User: The target is urease subunit gamma 2 from Brucella abortus, and the binder is an antibody Fv.

Target sequence: MHLTPREFDKLVIHMLSDVALKRKNKGLKLNHPEAVAVLSAYVLDGAREGKTVEEVMDGARSVLKADDVMDGVPDLLPLIQVEAVFSDGSRLVSLHNPIT

Starting design: VH: EVQLVESGGGLVQPGGSLRLSCAASGFIFSYITMNWVRQAPGKGLEWVGEIKPESNSYTTHYAESVKGRFTISRDDSKNSLYLQMNSLKTEDTAVYYCARTFYFRFLGVRVSTGSKPWGQGTTVTVSS VL: DIVMTQTPLSLSVTPGQPASISCKSSQSLTDGSFGNYFNWVLQKPGQSPQRLIYEASLRVSGVPDRFSGSGSGTDFTLKISRVEAEDVGVYYCMQTLDGMTFGQGTKLEIK

Here is the predicted structure of the unmutated complex.
Amino acid sequence: MHLTPREFDKLVIHMLSDVALKRKNKGLKLNHPEAVAVLSAYVLDGAREGKTVEEVMDGARSVLKADDVMDGVPDLLPLIQVEAVFSDGSRLVSLHNPIT
Amino acid sequence: EVQLVESGGGLVQPGGSLRLSCAASGFIFSYITMNWVRQAPGKGLEWVGEIKPESNSYTTHYAESVKGRFTISRDDSKNSLYLQMNSLKTEDTAVYYCARTFYFRFLGVRVSTGSKPWGQGTTVTVSS
Amino acid sequence: DIVMTQTPLSLSVTPGQPASISCKSSQSLTDGSFGNYFNWVLQKPGQSPQRLIYEASLRVSGVPDRFSGSGSGTDFTLKISRVEAEDVGVYYCMQTLDGMTFGQGTKLEIK
Repeated sequence: MHLTPREFDKLVIHMLSDVALKRKNKGLKLNHPEAVAVLSAYVLDGAREGKTVEEVMDGARSVLKADDVMDGVPDLLPLIQVEAVFSDGSRLVSLHNPIT
Repeated sequence: EVQLVESGGGLVQPGGSLRLSCAASGFIFSYITMNWVRQAPGKGLEWVGEIKPESNSYTTHYAESVKGRFTISRDDSKNSLYLQMNSLKTEDTAVYYCARTFYFRFLGVRVSTGSKPWGQGTTVTVSS
Repeated sequence: DIVMTQTPLSLSVTPGQPASISCKSSQSLTDGSFGNYFNWVLQKPGQSPQRLIYEASLRVSGVPDRFSGSGSGTDFTLKISRVEAEDVGVYYCMQTLDGMTFGQGTKLEIK
């Protein structure tokens, strides 16, 4: 399979997010990479769906709660930044304290 | 809570060796680049070196002033960072801090870490 | 190596007055799509260093809003709108783009 590095990273993000959400739905707490993948996939999907940066930033706050993740994970995610392609070009989405 | 606790400092003669340790807790140590930073008496902060996580093959980088004499290592199973100091010189006299990096990248995503990047320090004195 | 140059190196301020510290880096600390690899650190007398500002302008949790950071590229500024006695210490700028290097420090004193 010949993917660019960026295409490969997006594939891994979406695959890990899918696995993480299955674990969350079973009541398992997510580790740090799983939480990062879930939030990042939300941003990428929101951009693909035609949402604005503001809509994605606002919606991301409802994706994971502190009870959804292992102890210490929110401390490692005070700021997460994801570059995504929106209808008006590539934008950097910054999520501040996205797990509350 | 995030904690970094340095130990292993002491008095040593020039040419001697010491091994410093840093015990980490309250965060996922294995994902984070760790650093050693030092401060000579009455001087500013000086970066000593770094060790990257397993995802970056534990690569290390050192300040020129310590290259070839100091070795940084980590044990992720023990949440521990180490600094092996050999061929010590009087100018190596300092308080040594361990510090975690403030950000990392994961699958093209940038994550900034929390607010508590430093331990309390351990004092190394190199004198005759 | 990235060189960080602070000015001034010493600052004596009457309580309640503003203070400003500048830092220049030898190369840009702004990474295209991602923000700034620049931080402000305070070391109070007898204490370990503590981070005040990350990403050039974001306050660390618990840092009073009288502290503000600004700048991008190679030029960064820390401002204290109203200096208080507890603000005494040495302020360092710090880059995290390639390793972790510091400015010389600015000693803030109350006069």

Where is the site?

Model: It spans target helices bearing Asp9, Ile13, His32, Val36 and Leu76, nearby loops, and strand residues Leu79 to Glu83 and Leu92. Numbering runs sequentially along each chain, not by an antibody scheme. All structures and outcomes here are computed predictions, untested by experiment.

User: What does heavy-chain p.Glu54Lys/p.Thr113Leu do?

Model: These positions lie in CDR-H2 and CDR-H3, respectively, and their original contacts are unknown because the starting design cannot be placed reliably. The pair ranks better and becomes the parent, the design that replacements are made on and compared with. Leu113 rests against target Leu76, while Lys54 finds no consistent partner. The hydrophobic contact may help, but neither replacement can be credited alone.

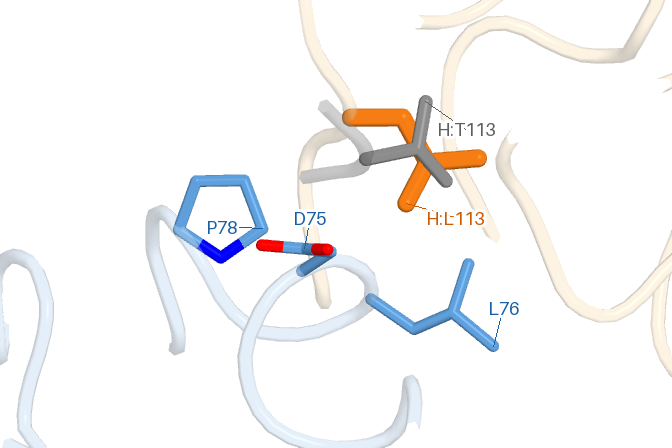
Heavy-chain p.Thr113Leu near target Asp75, Leu76 and Pro78, with the old side chain gray, the new one orange and target residues blue. Dashes in these pictures mark polar contacts in a single prediction; the text follows the consensus of the predictions, so the two can differ.

User: What about heavy-chain p.Leu107Tyr/p.Gly108Phe?

Model: In CDR-H3, Leu107 lies against target Asp9, Val12 and Ile13, and Gly108 grazes Arg6 and Asp9. This step ranks about level with the parent, which stays. Tyr107 meets target Pro5 and Arg6, with backbone hydrogen bonds to Arg6 and Asp9. Phe108 contacts target Asp9, Lys10, Ile13 and Leu44 and pairs with the Glu83 backbone. Heavy-chain Phe106, however, loses target Leu16 and Val36, so gains and losses may cancel.

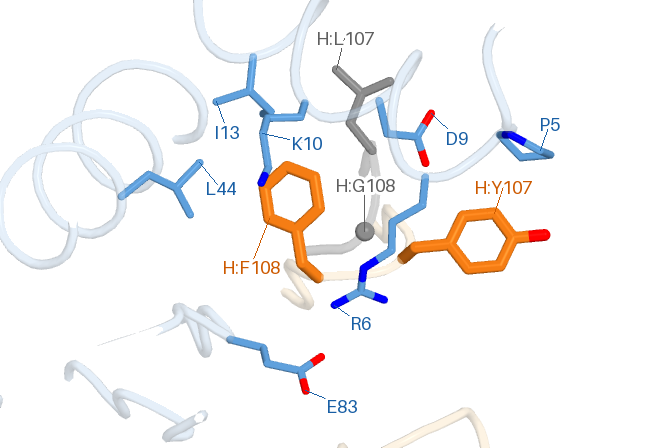
Heavy-chain p.Leu107Tyr/p.Gly108Phe with target residues including Arg6, Asp9, Ile13 and Glu83.

User: And heavy-chain p.Val111Phe with light-chain p.Ser33Ala?

Model: Val111 in CDR-H3 sits against target Leu77 and Ile80, and Ser33 in CDR-L1 hydrogen-bonds to target Glu83. The variant comes out far behind in the prediction, with no dependable placement. Phenylalanine may crowd the hydrophobic patch, and alanine lacks serine's hydroxyl; either could be responsible.

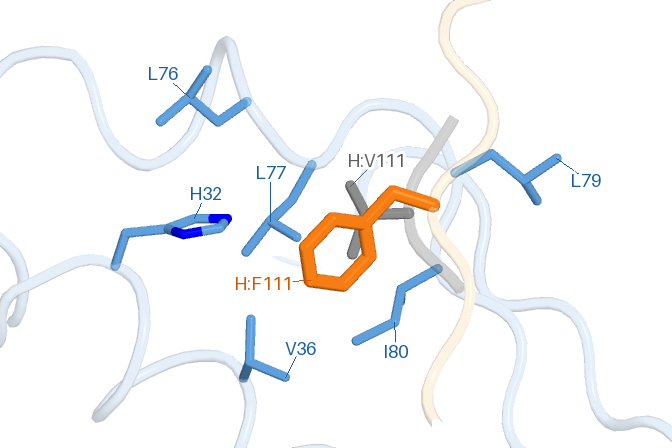
Heavy-chain p.Val111Phe among target Val36, Leu77 and Ile80.

User: How does heavy-chain p.Arg110Ser/p.Leu113Tyr fare?

Model: Arg110 in CDR-H3 pairs backbone to backbone with target Gln81, and Leu113 touches target Leu76. The result scores far below the parent, and its position on the target is uncertain. Serine may support an extended backbone less well than arginine, or tyrosine may fit poorly beside target Leu76.

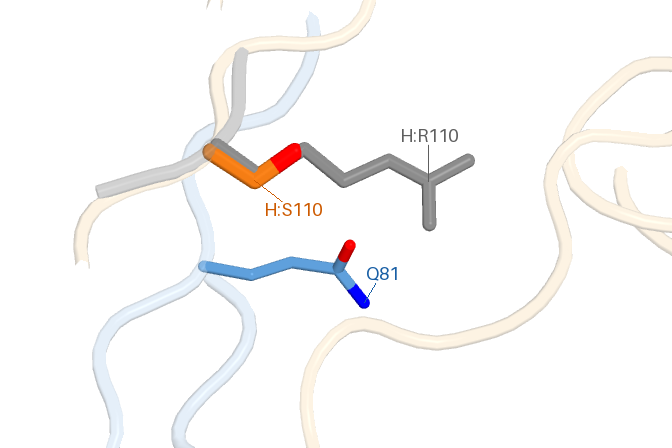
Heavy-chain p.Arg110Ser beside target Gln81.

User: What happens with heavy-chain p.Phe106Met?

Model: This CDR-H3 ring contacts target Leu16, Pro33 and Val36. The ranking hardly moves, so the parent stays. Met106 keeps the latter two contacts, while heavy-chain Gly108 gains a backbone hydrogen bond to target Asp9 and heavy-chain Leu107 loses its contact there. A flexible hydrophobic side chain seems able to stand in for the ring.

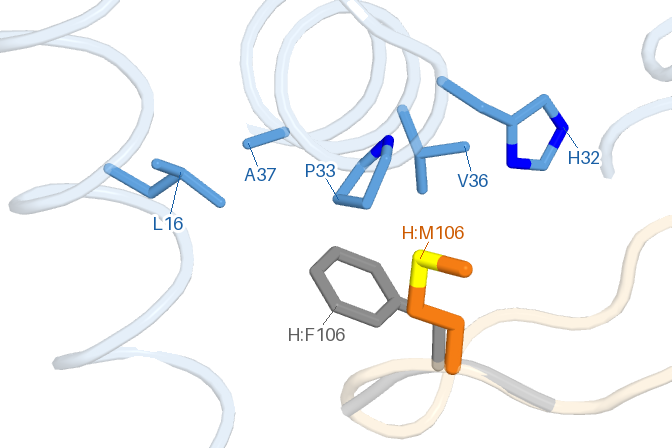
Heavy-chain p.Phe106Met near target Leu16, Pro33 and Val36.

User: And heavy-chain p.Tyr31Asn/p.Val109Leu?

Model: Tyr31 in CDR-H1 leans on target His32 and Leu76, while Val109 in CDR-H3 nestles among target Val36, Ile80 and Val82. This step ranks far worse and yields no trustworthy complex. Asparagine gives up a broad aromatic surface, and leucine is longer and less strand-favoring than valine. Either change could weaken the modelled fit.

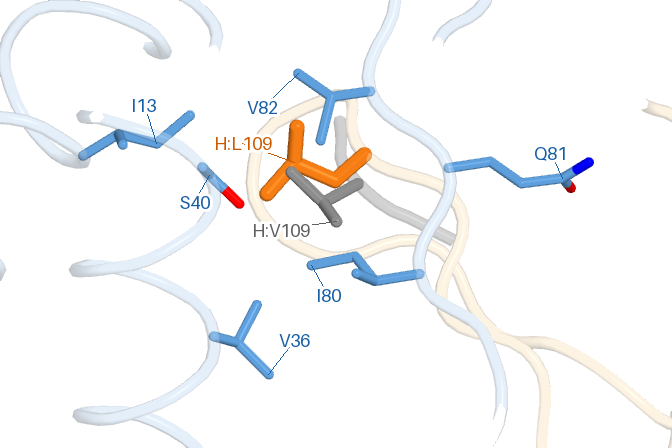
Heavy-chain p.Val109Leu among target Val36, Ile80 and Val82.

User: What comes of heavy-chain p.Phe104Asn/p.Arg110Ser?

Model: Phe104 in CDR-H3 lies against target His32, and Arg110 has its backbone bond to target Gln81. The design scores far below the parent, without a reliable docking. Losing the ring may matter, though Ser110 is now common to two steep drops, making it a suspect too.

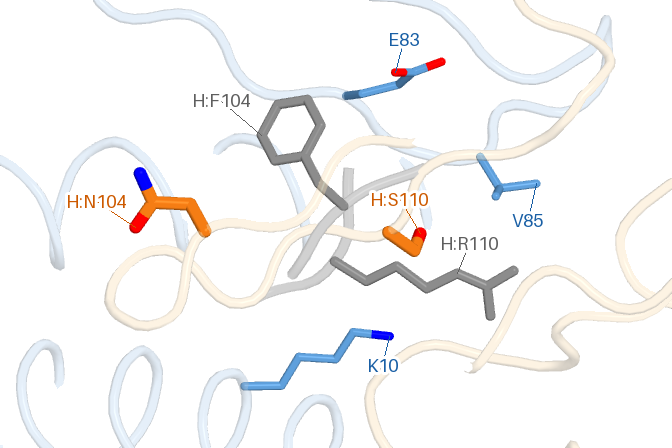
Heavy-chain p.Phe104Asn/p.Arg110Ser, with the old binder overlaid on the new pose, near target Lys10, Glu83 and Val85.

User: What about heavy-chain p.Arg110Tyr with light-chain p.Leu58Ile?

Model: Arg110 pairs with target Gln81, whereas Leu58 in CDR-L2 has no consistent target contact. The combination ranks worse and cannot be placed with confidence. Since Arg110 is the one at the interface, its loss is the likelier cause, although tyrosine could in principle form the same backbone bond.

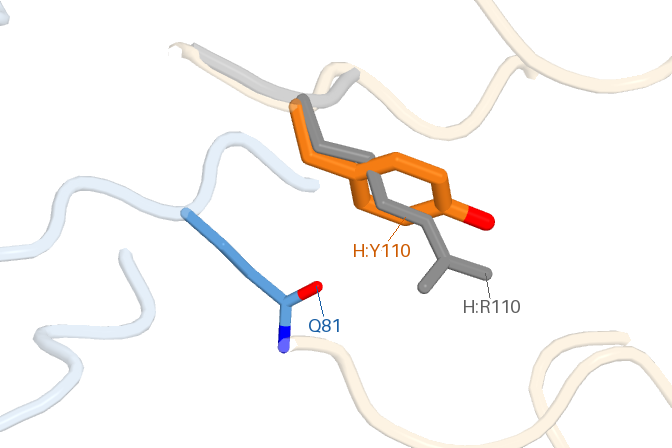
Heavy-chain p.Arg110Tyr beside target Gln81.

User: And heavy-chain p.Ser112Thr/p.Leu113Thr?

Model: Ser112 in CDR-H3 touches target Leu79 and pairs with its backbone, while Leu113 meets target Leu76. The variant comes out behind in the prediction, with its arrangement unresolved. Threonine's extra methyl at 112 might disturb the close pairing, but the two replacements are not separated here.

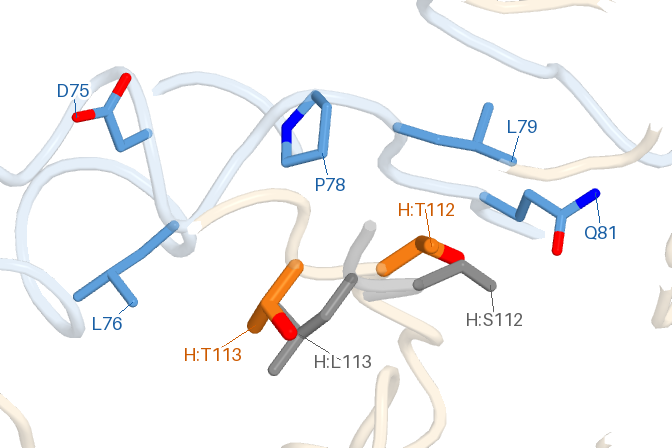
Heavy-chain p.Ser112Thr/p.Leu113Thr near target Leu76, Pro78 and Leu79.

User: How does heavy-chain p.Leu113Thr/p.Lys116Asp do?

Model: Leu113 contacts target Leu76, and Lys116, also in CDR-H3, has no regular target partner. This step roughly ties with the parent, which is retained. Thr113 only brushes target Asp75, Leu76 and Pro78, Asp116 makes no stable contact, and light-chain Ser33 settles against target Glu83. Leucine at 113 thus looks dispensable here, which points toward Thr112 as the previous step's problem.

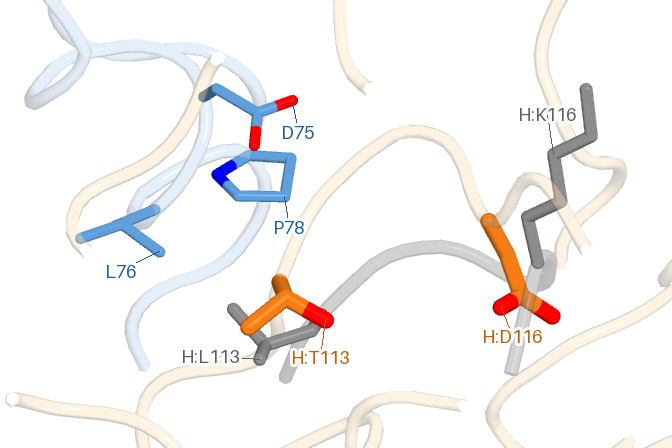
Heavy-chain p.Leu113Thr/p.Lys116Asp with target Asp75, Leu76 and Pro78.

User: What about heavy-chain p.Phe104Tyr with light-chain p.Leu58Ile?

Model: Phe104 rests on target His32, and Leu58 has no consistent contact. The pair scores above the parent and takes its place. Tyr104 keeps the ring contact and adds a hydrogen bond to target His32, Ile58 reaches target His96, and heavy-chain Val111 loses target Ile80. Either new contact could contribute. Ile58 is evidently tolerated, strengthening the suspicion against the earlier heavy-chain Tyr110.

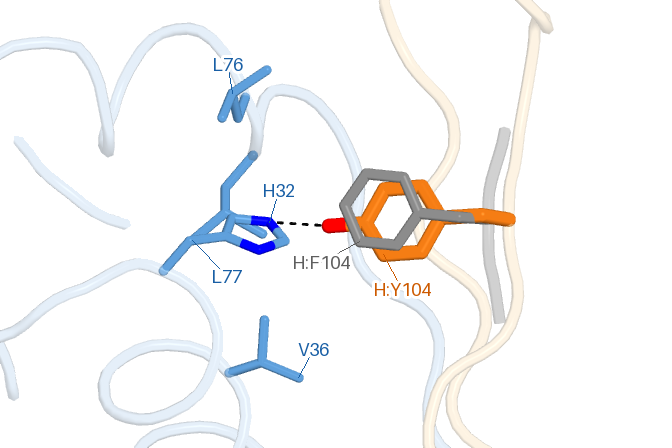
Heavy-chain p.Phe104Tyr near target His32, Val36, Leu76 and Leu77.

User: And heavy-chain p.Val111Trp?

Model: In this parent, Val111 touches target Leu77. The replacement ranks far worse, leaving no credible placement. As a lone change, it isolates this position, and together with the phenylalanine variant it suggests that the space is too tight for a large ring.

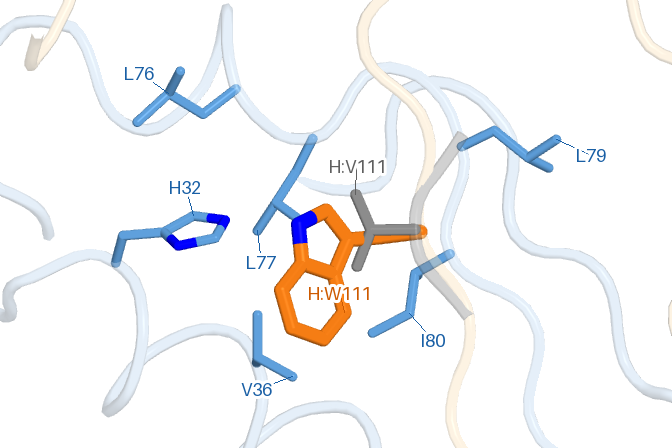
Heavy-chain p.Val111Trp among target Val36, Leu77 and Ile80.

User: What does light-chain p.Phe34Asn do?

Model: Phe34 in CDR-L1 covers target Leu92. The prediction is about even, and the parent stays. Asn34 just skims target Gln81 and Leu92, and heavy-chain Arg110 loses a hydrogen bond to Gln81. Meanwhile heavy-chain Ile28 gains target Gly72 and Val73, and heavy-chain Ile32 gains target Leu76, which may compensate.

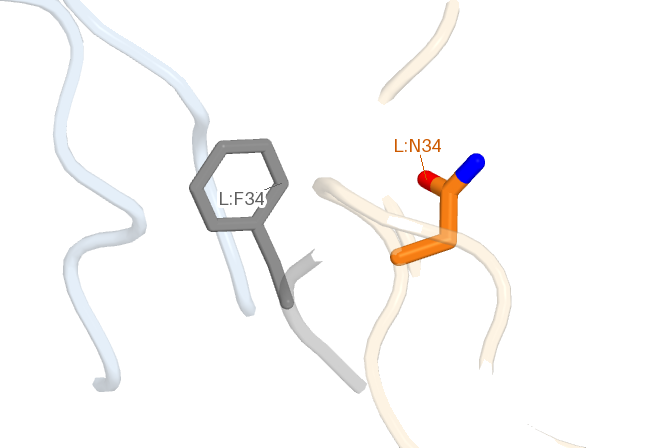
Light-chain p.Phe34Asn, with the old binder overlaid on the new pose and no target residue near enough to draw.

User: And heavy-chain p.Leu107Pro?

Model: Leu107 lies against target Asp9, Val12 and Ile13. The variant comes out far ahead in the prediction and becomes the parent. Pro107 keeps only the Asp9 contact. In the heavy chain, Ile28 gains target Gly72 and Val73 and Tyr31 gains target Leu76, while Tyr104 loses its hydrogen bond to target His32 and Phe106 loses target Leu16. These exchanges do not readily explain so large a gain; proline may hold CDR-H3 in a suitable shape by restricting its backbone.

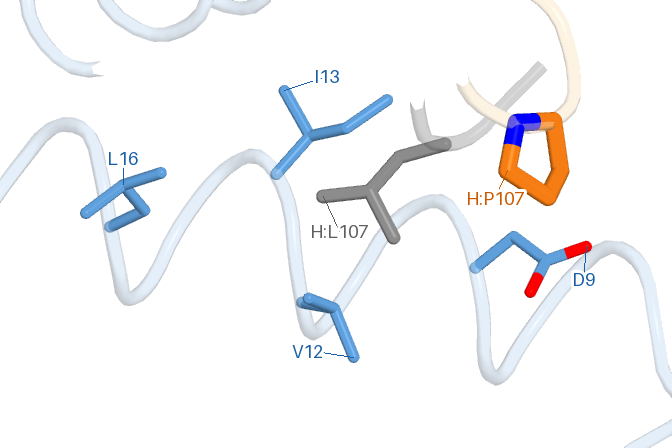
Heavy-chain p.Leu107Pro near target Asp9, Val12, Ile13 and Leu16.

User: Which design is best overall?

Model: The one carrying heavy-chain p.Glu54Lys/p.Phe104Tyr/p.Leu107Pro/p.Thr113Leu and light-chain p.Leu58Ile. It ranks far better than the start, and its interface is predicted with confidence.

Final design: VH: EVQLVESGGGLVQPGGSLRLSCAASGFIFSYITMNWVRQAPGKGLEWVGEIKPKSNSYTTHYAESVKGRFTISRDDSKNSLYLQMNSLKTEDTAVYYCARTFYYRFPGVRVSLGSKPWGQGTTVTVSS VL: DIVMTQTPLSLSVTPGQPASISCKSSQSLTDGSFGNYFNWVLQKPGQSPQRLIYEASIRVSGVPDRFSGSGSGTDFTLKISRVEAEDVGVYYCMQTLDGMTFGQGTKLEIK

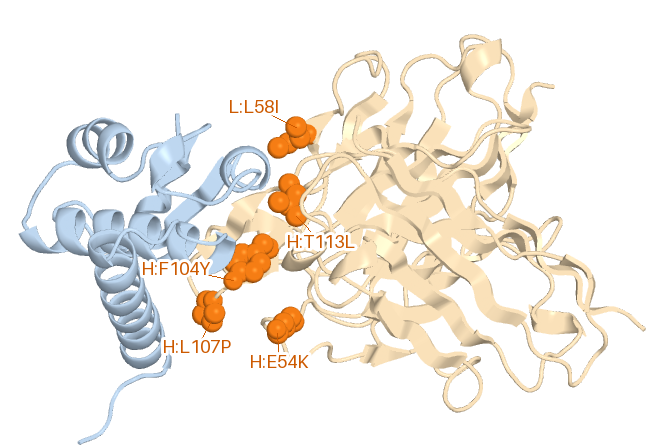
The whole final complex, with the target pale blue, the binder pale orange and side chains that differ from the start as orange spheres.

User: What does this target want from a binder?

Model: The predictions favor a CDR-H3 that runs along the target's strand, with heavy-chain Gly108, Arg110 and Ser112 pairing with the backbones of target Glu83, Gln81 and Leu79. Between them, compact hydrophobic side chains fit: heavy-chain Val109 against target Ile80 and Val82, and Val111 against target Val36, Leu77 and Ile80. Proline at heavy-chain 107, just before this stretch, gives the clearest single gain.

Around that core, they favor aromatic rings at heavy-chain 31 and 104 beside target His32, with heavy-chain Ile28, Ile32 and Leu113 covering target Leu76 and light-chain Ser33 hydrogen-bonding to target Glu83, though none of these contributions is isolated. Heavy-chain 106 accepts methionine, heavy-chain 113 can accept threonine, and light-chain 34 accepts asparagine.

The predictions argue most directly against a bulky ring at heavy-chain 111. On the weaker evidence of paired replacements, they also discourage replacing heavy-chain Arg110, enlarging heavy-chain Val109 or Ser112, and removing the rings that meet target His32.